A nanobody against the helices of an IS200/IS605 transposase

A tyrosine sat among the charged side chains of this site, offering a binder both a ring to lean on and a hydroxyl for hydrogen bonding. It belonged to a helical surface of an IS200/IS605 family transposase from Bacillaceae, and the binder was a 118-residue nanobody. All structures and binding outcomes here were computed, and none came from an experiment.

The target sequence: MSEYNRNRHARYKLTYHLVVVTKYRKKCISQNMMKRLKEITDSLFEKWNCQVIEMNGEEDHIHILFDAPPQINLVNTINSYKTVTSRYIRKEFSQELSRFYWKPYF

The starting nanobody: QVKLEESGGGLVQAGGSLRLSCAASGSVDNLFIMGWFRQAPGKEREFVADILLELGKTYYADSVKGRFTIYRDNYKNTVYLQMNSLKPEDTAVYYCNADDDEELEDYWGQGTQVTVSS

This is the structural model for those sequences.
Amino acid sequence: MSEYNRNRHARYKLTYHLVVVTKYRKKCISQNMMKRLKEITDSLFEKWNCQVIEMNGEEDHIHILFDAPPQINLVNTINSYKTVTSRYIRKEFSQELSRFYWKPYF
Amino acid sequence: QVKLEESGGGLVQAGGSLRLSCAASGSVDNLFIMGWFRQAPGKEREFVADILLELGKTYYADSVKGRFTIYRDNYKNTVYLQMNSLKPEDTAVYYCNADDDEELEDYWGQGTQVTVSS
Repeated sequence: MSEYNRNRHARYKLTYHLVVVTKYRKKCISQNMMKRLKEITDSLFEKWNCQVIEMNGEEDHIHILFDAPPQINLVNTINSYKTVTSRYIRKEFSQELSRFYWKPYF
Repeated sequence: QVKLEESGGGLVQAGGSLRLSCAASGSVDNLFIMGWFRQAPGKEREFVADILLELGKTYYADSVKGRFTIYRDNYKNTVYLQMNSLKPEDTAVYYCNADDDEELEDYWGQGTQVTVSS
């Protein structure tokens, strides 16, 4: 947790660290893919009233540090995040990913 | 439910231009990304371009970069694909696609034919 965050009305946001790995830990995340992942992540978390504090990663995983309201349904939010990012990364980078997967994974 | 309706396809000579439109209707408030895919006969559907509706960030397939431009209207319910410097290999059915932040499935239009003659 890199920063303290509290709501002014005696409420607060909780800070989470999400690690997402590629299917089978394949080293398939390129620099362009990471940049696009960041854009998609920022867009999704903004719609969910979350704030991305930090996002980075390597070729086979990403780390996302984010603040979320305490009422968040974290399981559903993470599932939606994985589903939507996987769907769009597979669509946008299908040819690049085919070198690592013979099925449409990510 | 979201419905997507494409328009603007047609026949054009190589080097020409077309603009495709995709209008989204229904439960559109949760859409976060819209884009275009295409499928030529006997080939798999391939990505062309998309746009993140809130941030306006675009992404393009290498094969169309510099020739195609995707953009949206001010209300994010309609996206356009401006296709310039068209080549015969751009001939395909173009499909609009949209995704929301809560559904497990995305949405597809019926497609519009683009034919580029040499």

Residues are numbered sequentially along each chain, without an antibody scheme. Each mutant was made from the best design so far, the working design, and compared with it. The changes came in pairs, so any reason given for an outcome is an inference.

The first mutant carried L31V and L52V. The binder's L31, in CDR1, only grazed target K47, while L52, in CDR2, rested against target R36, E39, I40 and S43. With these changes introduced, the predicted verdict was weaker binding. The mutant had no reliable placement on the target, so its contacts could not be read. Valine is shorter than leucine and may not have reached across the patch under position 52.

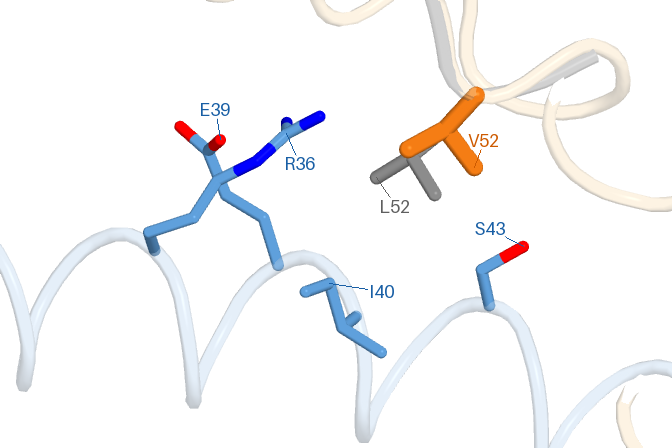
L52V laid onto the earlier pose near target R36, E39, I40 and S43, with the old side chain gray, the new one orange and target residues blue. Here and below, any dashes link polar atoms that lie close in one sampled model; the text goes by what most predictions agree on, which may be fewer bonds.

Next came I33Y and Y59D. I33, in CDR1, leaned on the target's tyrosine, Y88, and Y59, in CDR2, lay against target R36, E92 and F93. As for this pair, the binder ended up binding worse in the prediction, with no clear pose. Aspartate at 59 gave up a broad ring and brought negative charge toward E92, while tyrosine at 33 may have crowded Y88.

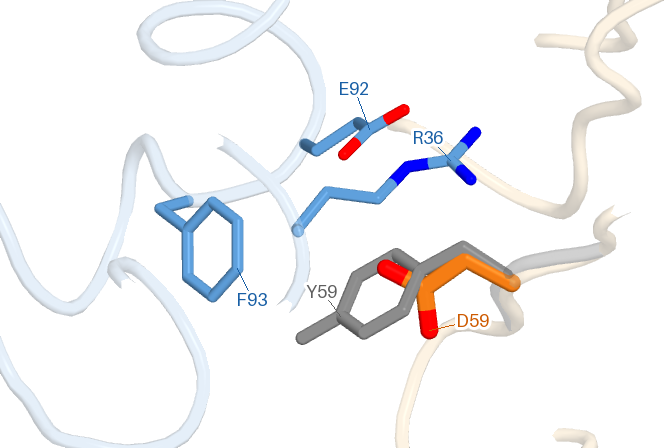
Y59D laid onto the earlier pose, with target R36, E92 and F93.

F32Y and L52K altered two nonpolar contacts. F32, in CDR1, nestled among target I40, L44, K47 and V84, next to the patch covered by L52. The model flagged a possible affinity loss and found no convincing pose. Both changes put polar groups near I40, where burying a hydroxyl or a charge would probably be costly.

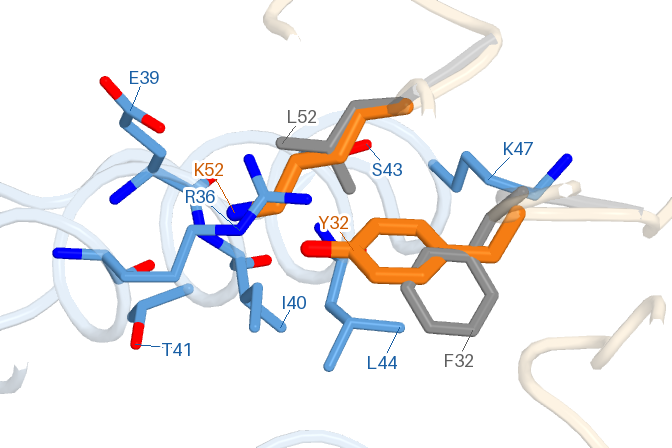
F32Y and L52K laid onto the earlier pose, with target I40, S43, L44 and K47.

I33L reshaped the side chain touching target Y88, and D106E lengthened a CDR3 acid that formed a salt bridge with target K91. With both in place, the computed verdict was impaired binding. The pose became uncertain. Both changes preserved the chemistry, so shape or reach may have mattered, but the contacts did not show how.

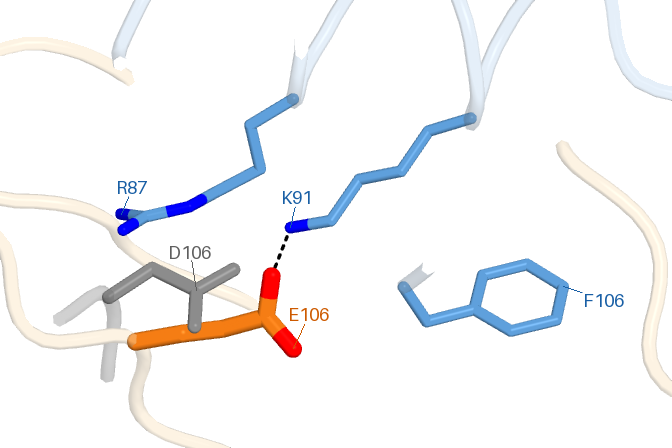
D106E, with target R87, K91 and F106.

Y59R replaced the ring lying on target R36, E92 and F93, and E105K reversed the charge of a CDR3 residue that only brushed target R87. This binder was predicted to bind worse and had no dependable pose. Arginine might have paired with E92, but each new positive charge also lay near a target arginine, and the ring was gone.

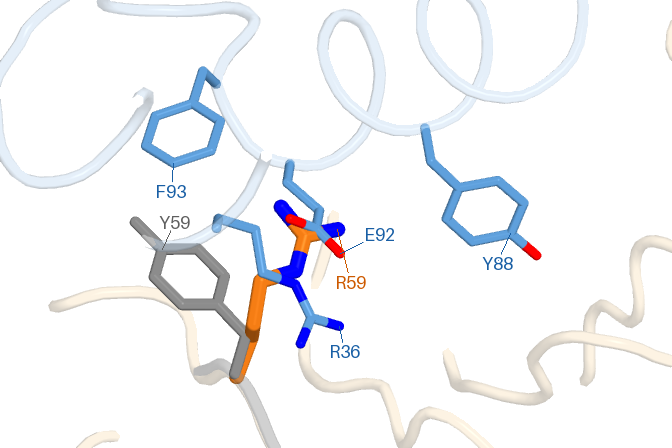
Y59R laid onto the earlier pose, with target R36, Y88, E92 and F93.

N97H and A98I changed neighbors at the base of CDR3. N97 hydrogen bonded to target Y88 and K91, and A98 made little contact with Y88. The prediction flagged a possible drop in affinity, without settling on a pose. Histidine may not have reproduced the amide's bonding geometry, and the bulkier isoleucine could have shifted the loop.

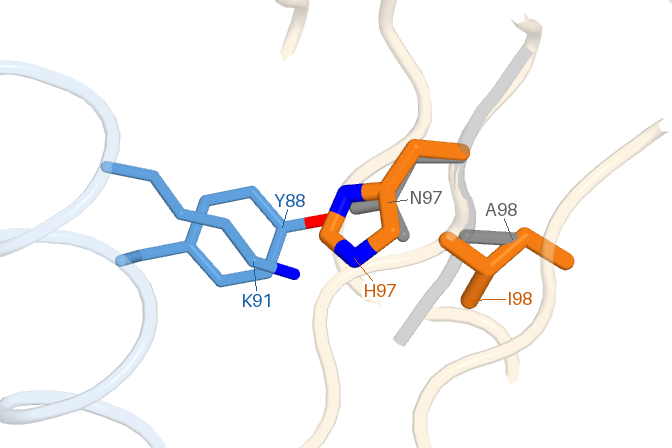
N97H and A98I laid onto the earlier pose, with target Y88 and K91.

Another mutant combined N30Q and D50Y. N30, in CDR1, skimmed target K47, while D50, in CDR2, formed a salt bridge with target R36 and sat near the like charge of E92. Once these were introduced, the modelled verdict was weaker binding. No trustworthy pose emerged, perhaps because the bridge to R36 was worth more than relief from E92.

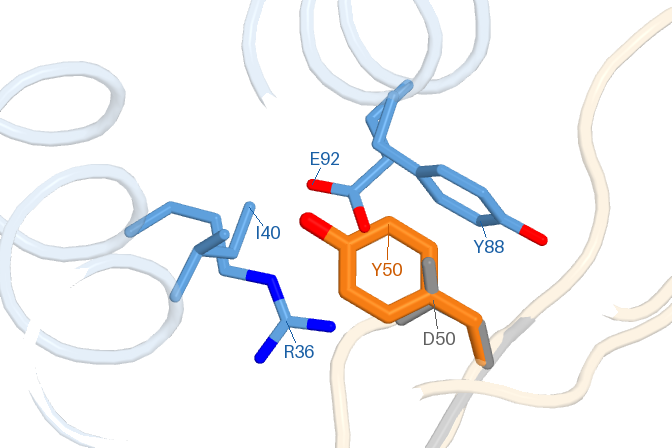
D50Y laid onto the earlier pose, with target R36, I40, Y88 and E92.

I33A trimmed the side chain resting on target Y88. It came with D99N, at a CDR3 aspartate that also touched Y88 and formed a salt bridge with target R87. The binder ended up a worse predicted partner, with no well-defined placement. Asparagine keeps aspartate's shape but lacks its charge, so the missing bridge was a plausible cause.

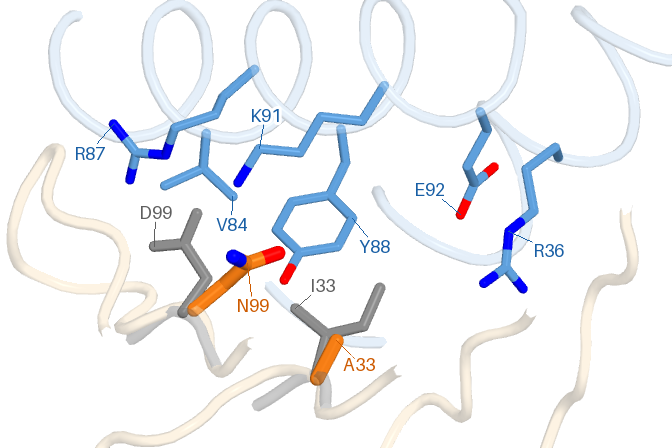
D99N and I33A laid onto the earlier pose, with target V84, R87, Y88 and K91.

E54L and E105V exchanged two acids for nonpolar residues. E54, in CDR2, lay against target K47 but close to the negative E46, and E105 hardly touched target R87. The model flagged a possible affinity gain, and this became the working design. L54 settled against both E46 and K47, while V105 stayed marginal. Elsewhere, the binder's D50 gained packing and a hydrogen bond with Y88, its D101 gained a salt bridge with K47, and L52 lost touch with R36. Leucine probably suited position 54 because it covered the carbon stems of two charged side chains without repelling E46, though valine may have contributed.

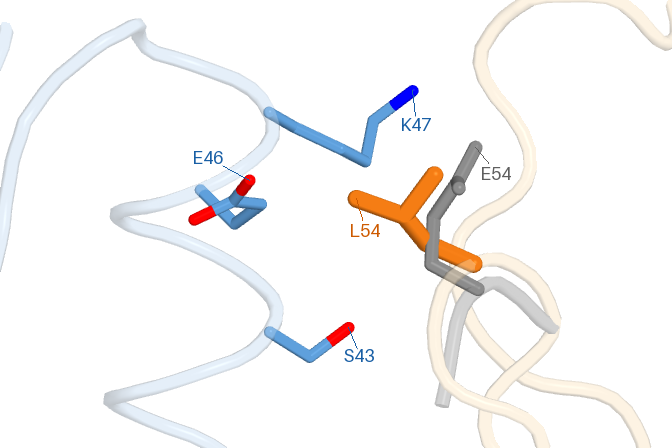
E54L, with target S43, E46 and K47.

On that background, I33G removed the side chain touching target Y88, and K57N shortened a CDR2 lysine lying against target E39. With these introduced, the predicted verdict was a large impairment. There was no reliable pose to inspect. Either change could have cost a contact, but this mutant could not show which mattered.

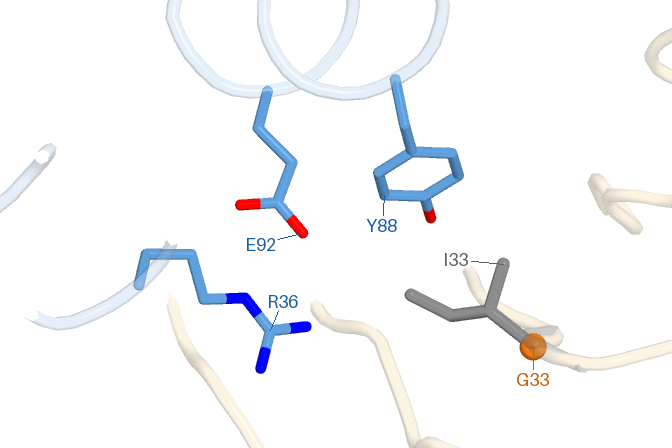
I33G laid onto the earlier pose, with target R36, Y88 and E92.

L52N and Y59E both fell in CDR2, where L52 now covered target E39, I40 and S43 and Y59 still lay on R36, E92 and F93. This binder came out far worse in computed binding, with no clear pose. Two packing side chains had become polar, and the new glutamate may also have repelled E92.

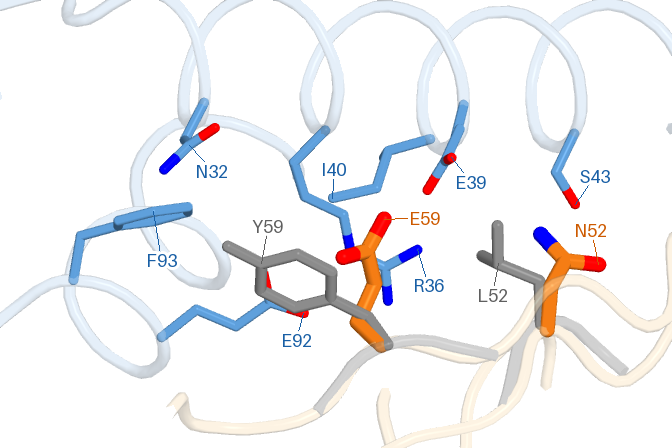
L52N and Y59E laid onto the earlier pose, with target R36, I40, E92 and F93.

I33N put an amide at the contact with target Y88, and V105E restored the original acid at a position that scarcely reached target R87. The prediction flagged a possible large loss of affinity, and the pose was unresolved. An amide may have been hard to accommodate beside the ring, but the contacts offered no firm explanation.

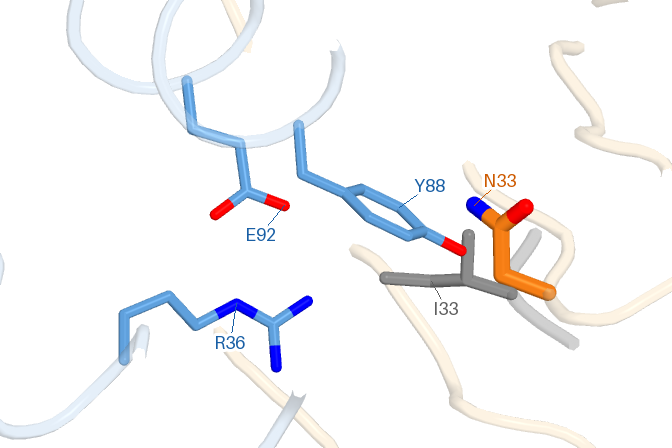
I33N, with target R36, Y88 and E92.

Y59R returned, again replacing the ring on target R36, E92 and F93, this time with D100E at a CDR3 residue that only grazed target V84 and R87. With this pair in place, binding was predicted to be much weaker. The model could not place the mutant reliably. Since arginine at 59 had now fared poorly with two different companions, losing the ring was the likelier cause.

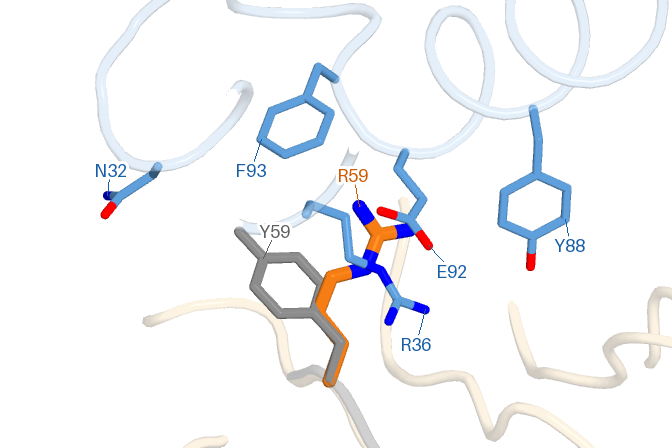
Y59R laid onto the earlier pose, with target R36, Y88, E92 and F93.

D50N neutralized the acid that bridged to target R36 and now also touched and hydrogen bonded to Y88. L52F enlarged the residue over target E39, I40 and S43. The binder ended up with far worse modelled binding and no convincing pose. Like tyrosine before it, asparagine at 50 could not form the salt bridge, and phenylalanine may have been too bulky for the space at 52.

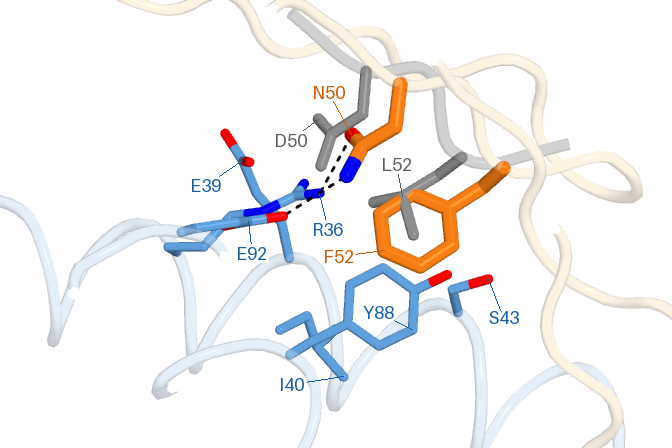
L52F and D50N, with target R36, I40, S43 and Y88.

L52K put a charge over target E39, I40 and S43, while Y59L offered R36, E92 and F93 a leucine in place of the ring. The model flagged a possible steep fall in affinity and gave no dependable pose. Lysine probably suited I40 poorly, and being nonpolar may not have been enough at 59 without a flat aromatic face.

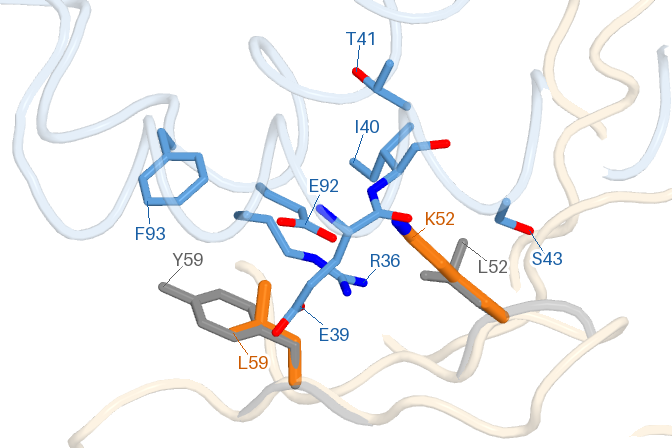
L52K and Y59L laid onto the earlier pose, with target R36, I40, E92 and F93.

I33G was then paired with V105Q. I33 still leaned on target Y88, and V105 lay at the fringe near target R87. With these introduced, the predicted verdict was a large improvement, and the mutant became the working design. G33 hardly touched Y88, and Q105 only brushed R87. The backbones of the binder's N30 and L31 gained hydrogen bonds to target K47, and F32 gained packing on I40. Meanwhile, D50 lost its contacts with Y88, and L52 let go of E39. Glycine's flexibility may have let CDR1 settle closer to the target. However, I33G had also appeared in a far worse mutant, so any benefit depended on its company, and it could not take the credit alone.

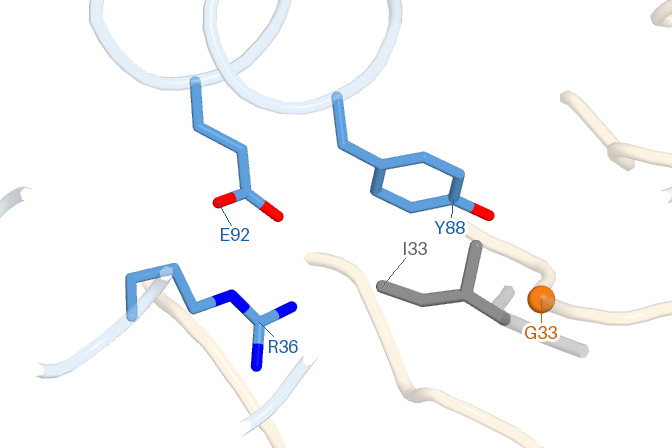
I33G, with target R36, Y88 and E92.

K57N was tried on this design, shortening the lysine against target E39, together with E103R at a CDR3 position with no lasting target contact. The binder was predicted to bind about as well as before, and the working design was kept. N57 still rested on E39, and R103 found no steady partner, suggesting that neither original charge was essential here. The contacts did not explain why I33G and K57N had fared so badly together earlier, when position 105 held valine.

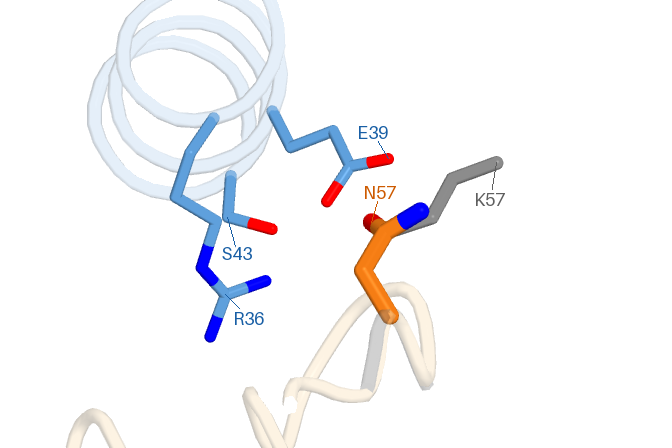
K57N, with target R36, E39 and S43.

The best design overall carried I33G, E54L and E105Q, the last reached by way of valine. It was predicted to bind far better than the start, although its modelled interface was only moderately certain.

The final nanobody: QVKLEESGGGLVQAGGSLRLSCAASGSVDNLFGMGWFRQAPGKEREFVADILLLLGKTYYADSVKGRFTIYRDNYKNTVYLQMNSLKPEDTAVYYCNADDDEELQDYWGQGTQVTVSS

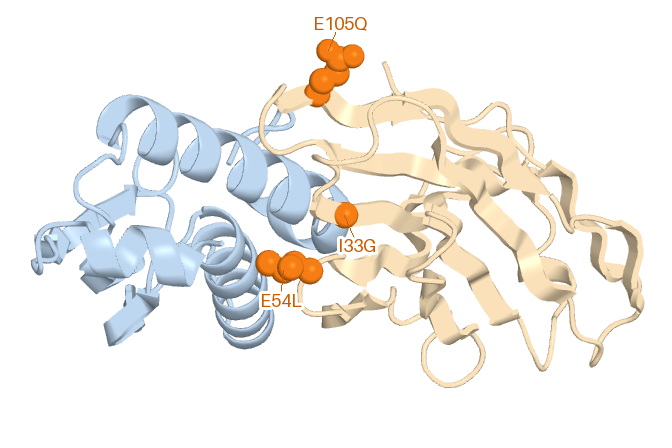
The whole final complex, with the target pale blue, the binder pale orange and side chains that differ from the start as orange spheres.

For this target, the predictions favored a nonpolar center surrounded by well-placed acids. The binder's F32 covered target I40, L44, V84 and Y88, with L52 beside it on I40, S43 and Y88. A tyrosine at 59 lay across R36, E92 and F93, a leucine at 54 covered E46 and K47, and framework F37 and F47 rested on K91. Around them, aspartates at 50, 99 and 101 paired with target R36, R87 and K47, and N97 hydrogen bonded to K91. The CDR1 backbone bonded to K47 in a design combining glycine at 33 with glutamine at 105, whereas positions 57 and 103 looked tolerant in that setting.

The predictions argued against replacing L52 or Y59, removing the charge at 50 or 99, adding polarity at 32, or keeping an acid at 54 beside target E46. Because no change was tested alone, the firmest of these warnings concerned positions 52 and 59, where several different replacements all appeared in mutants predicted to bind worse.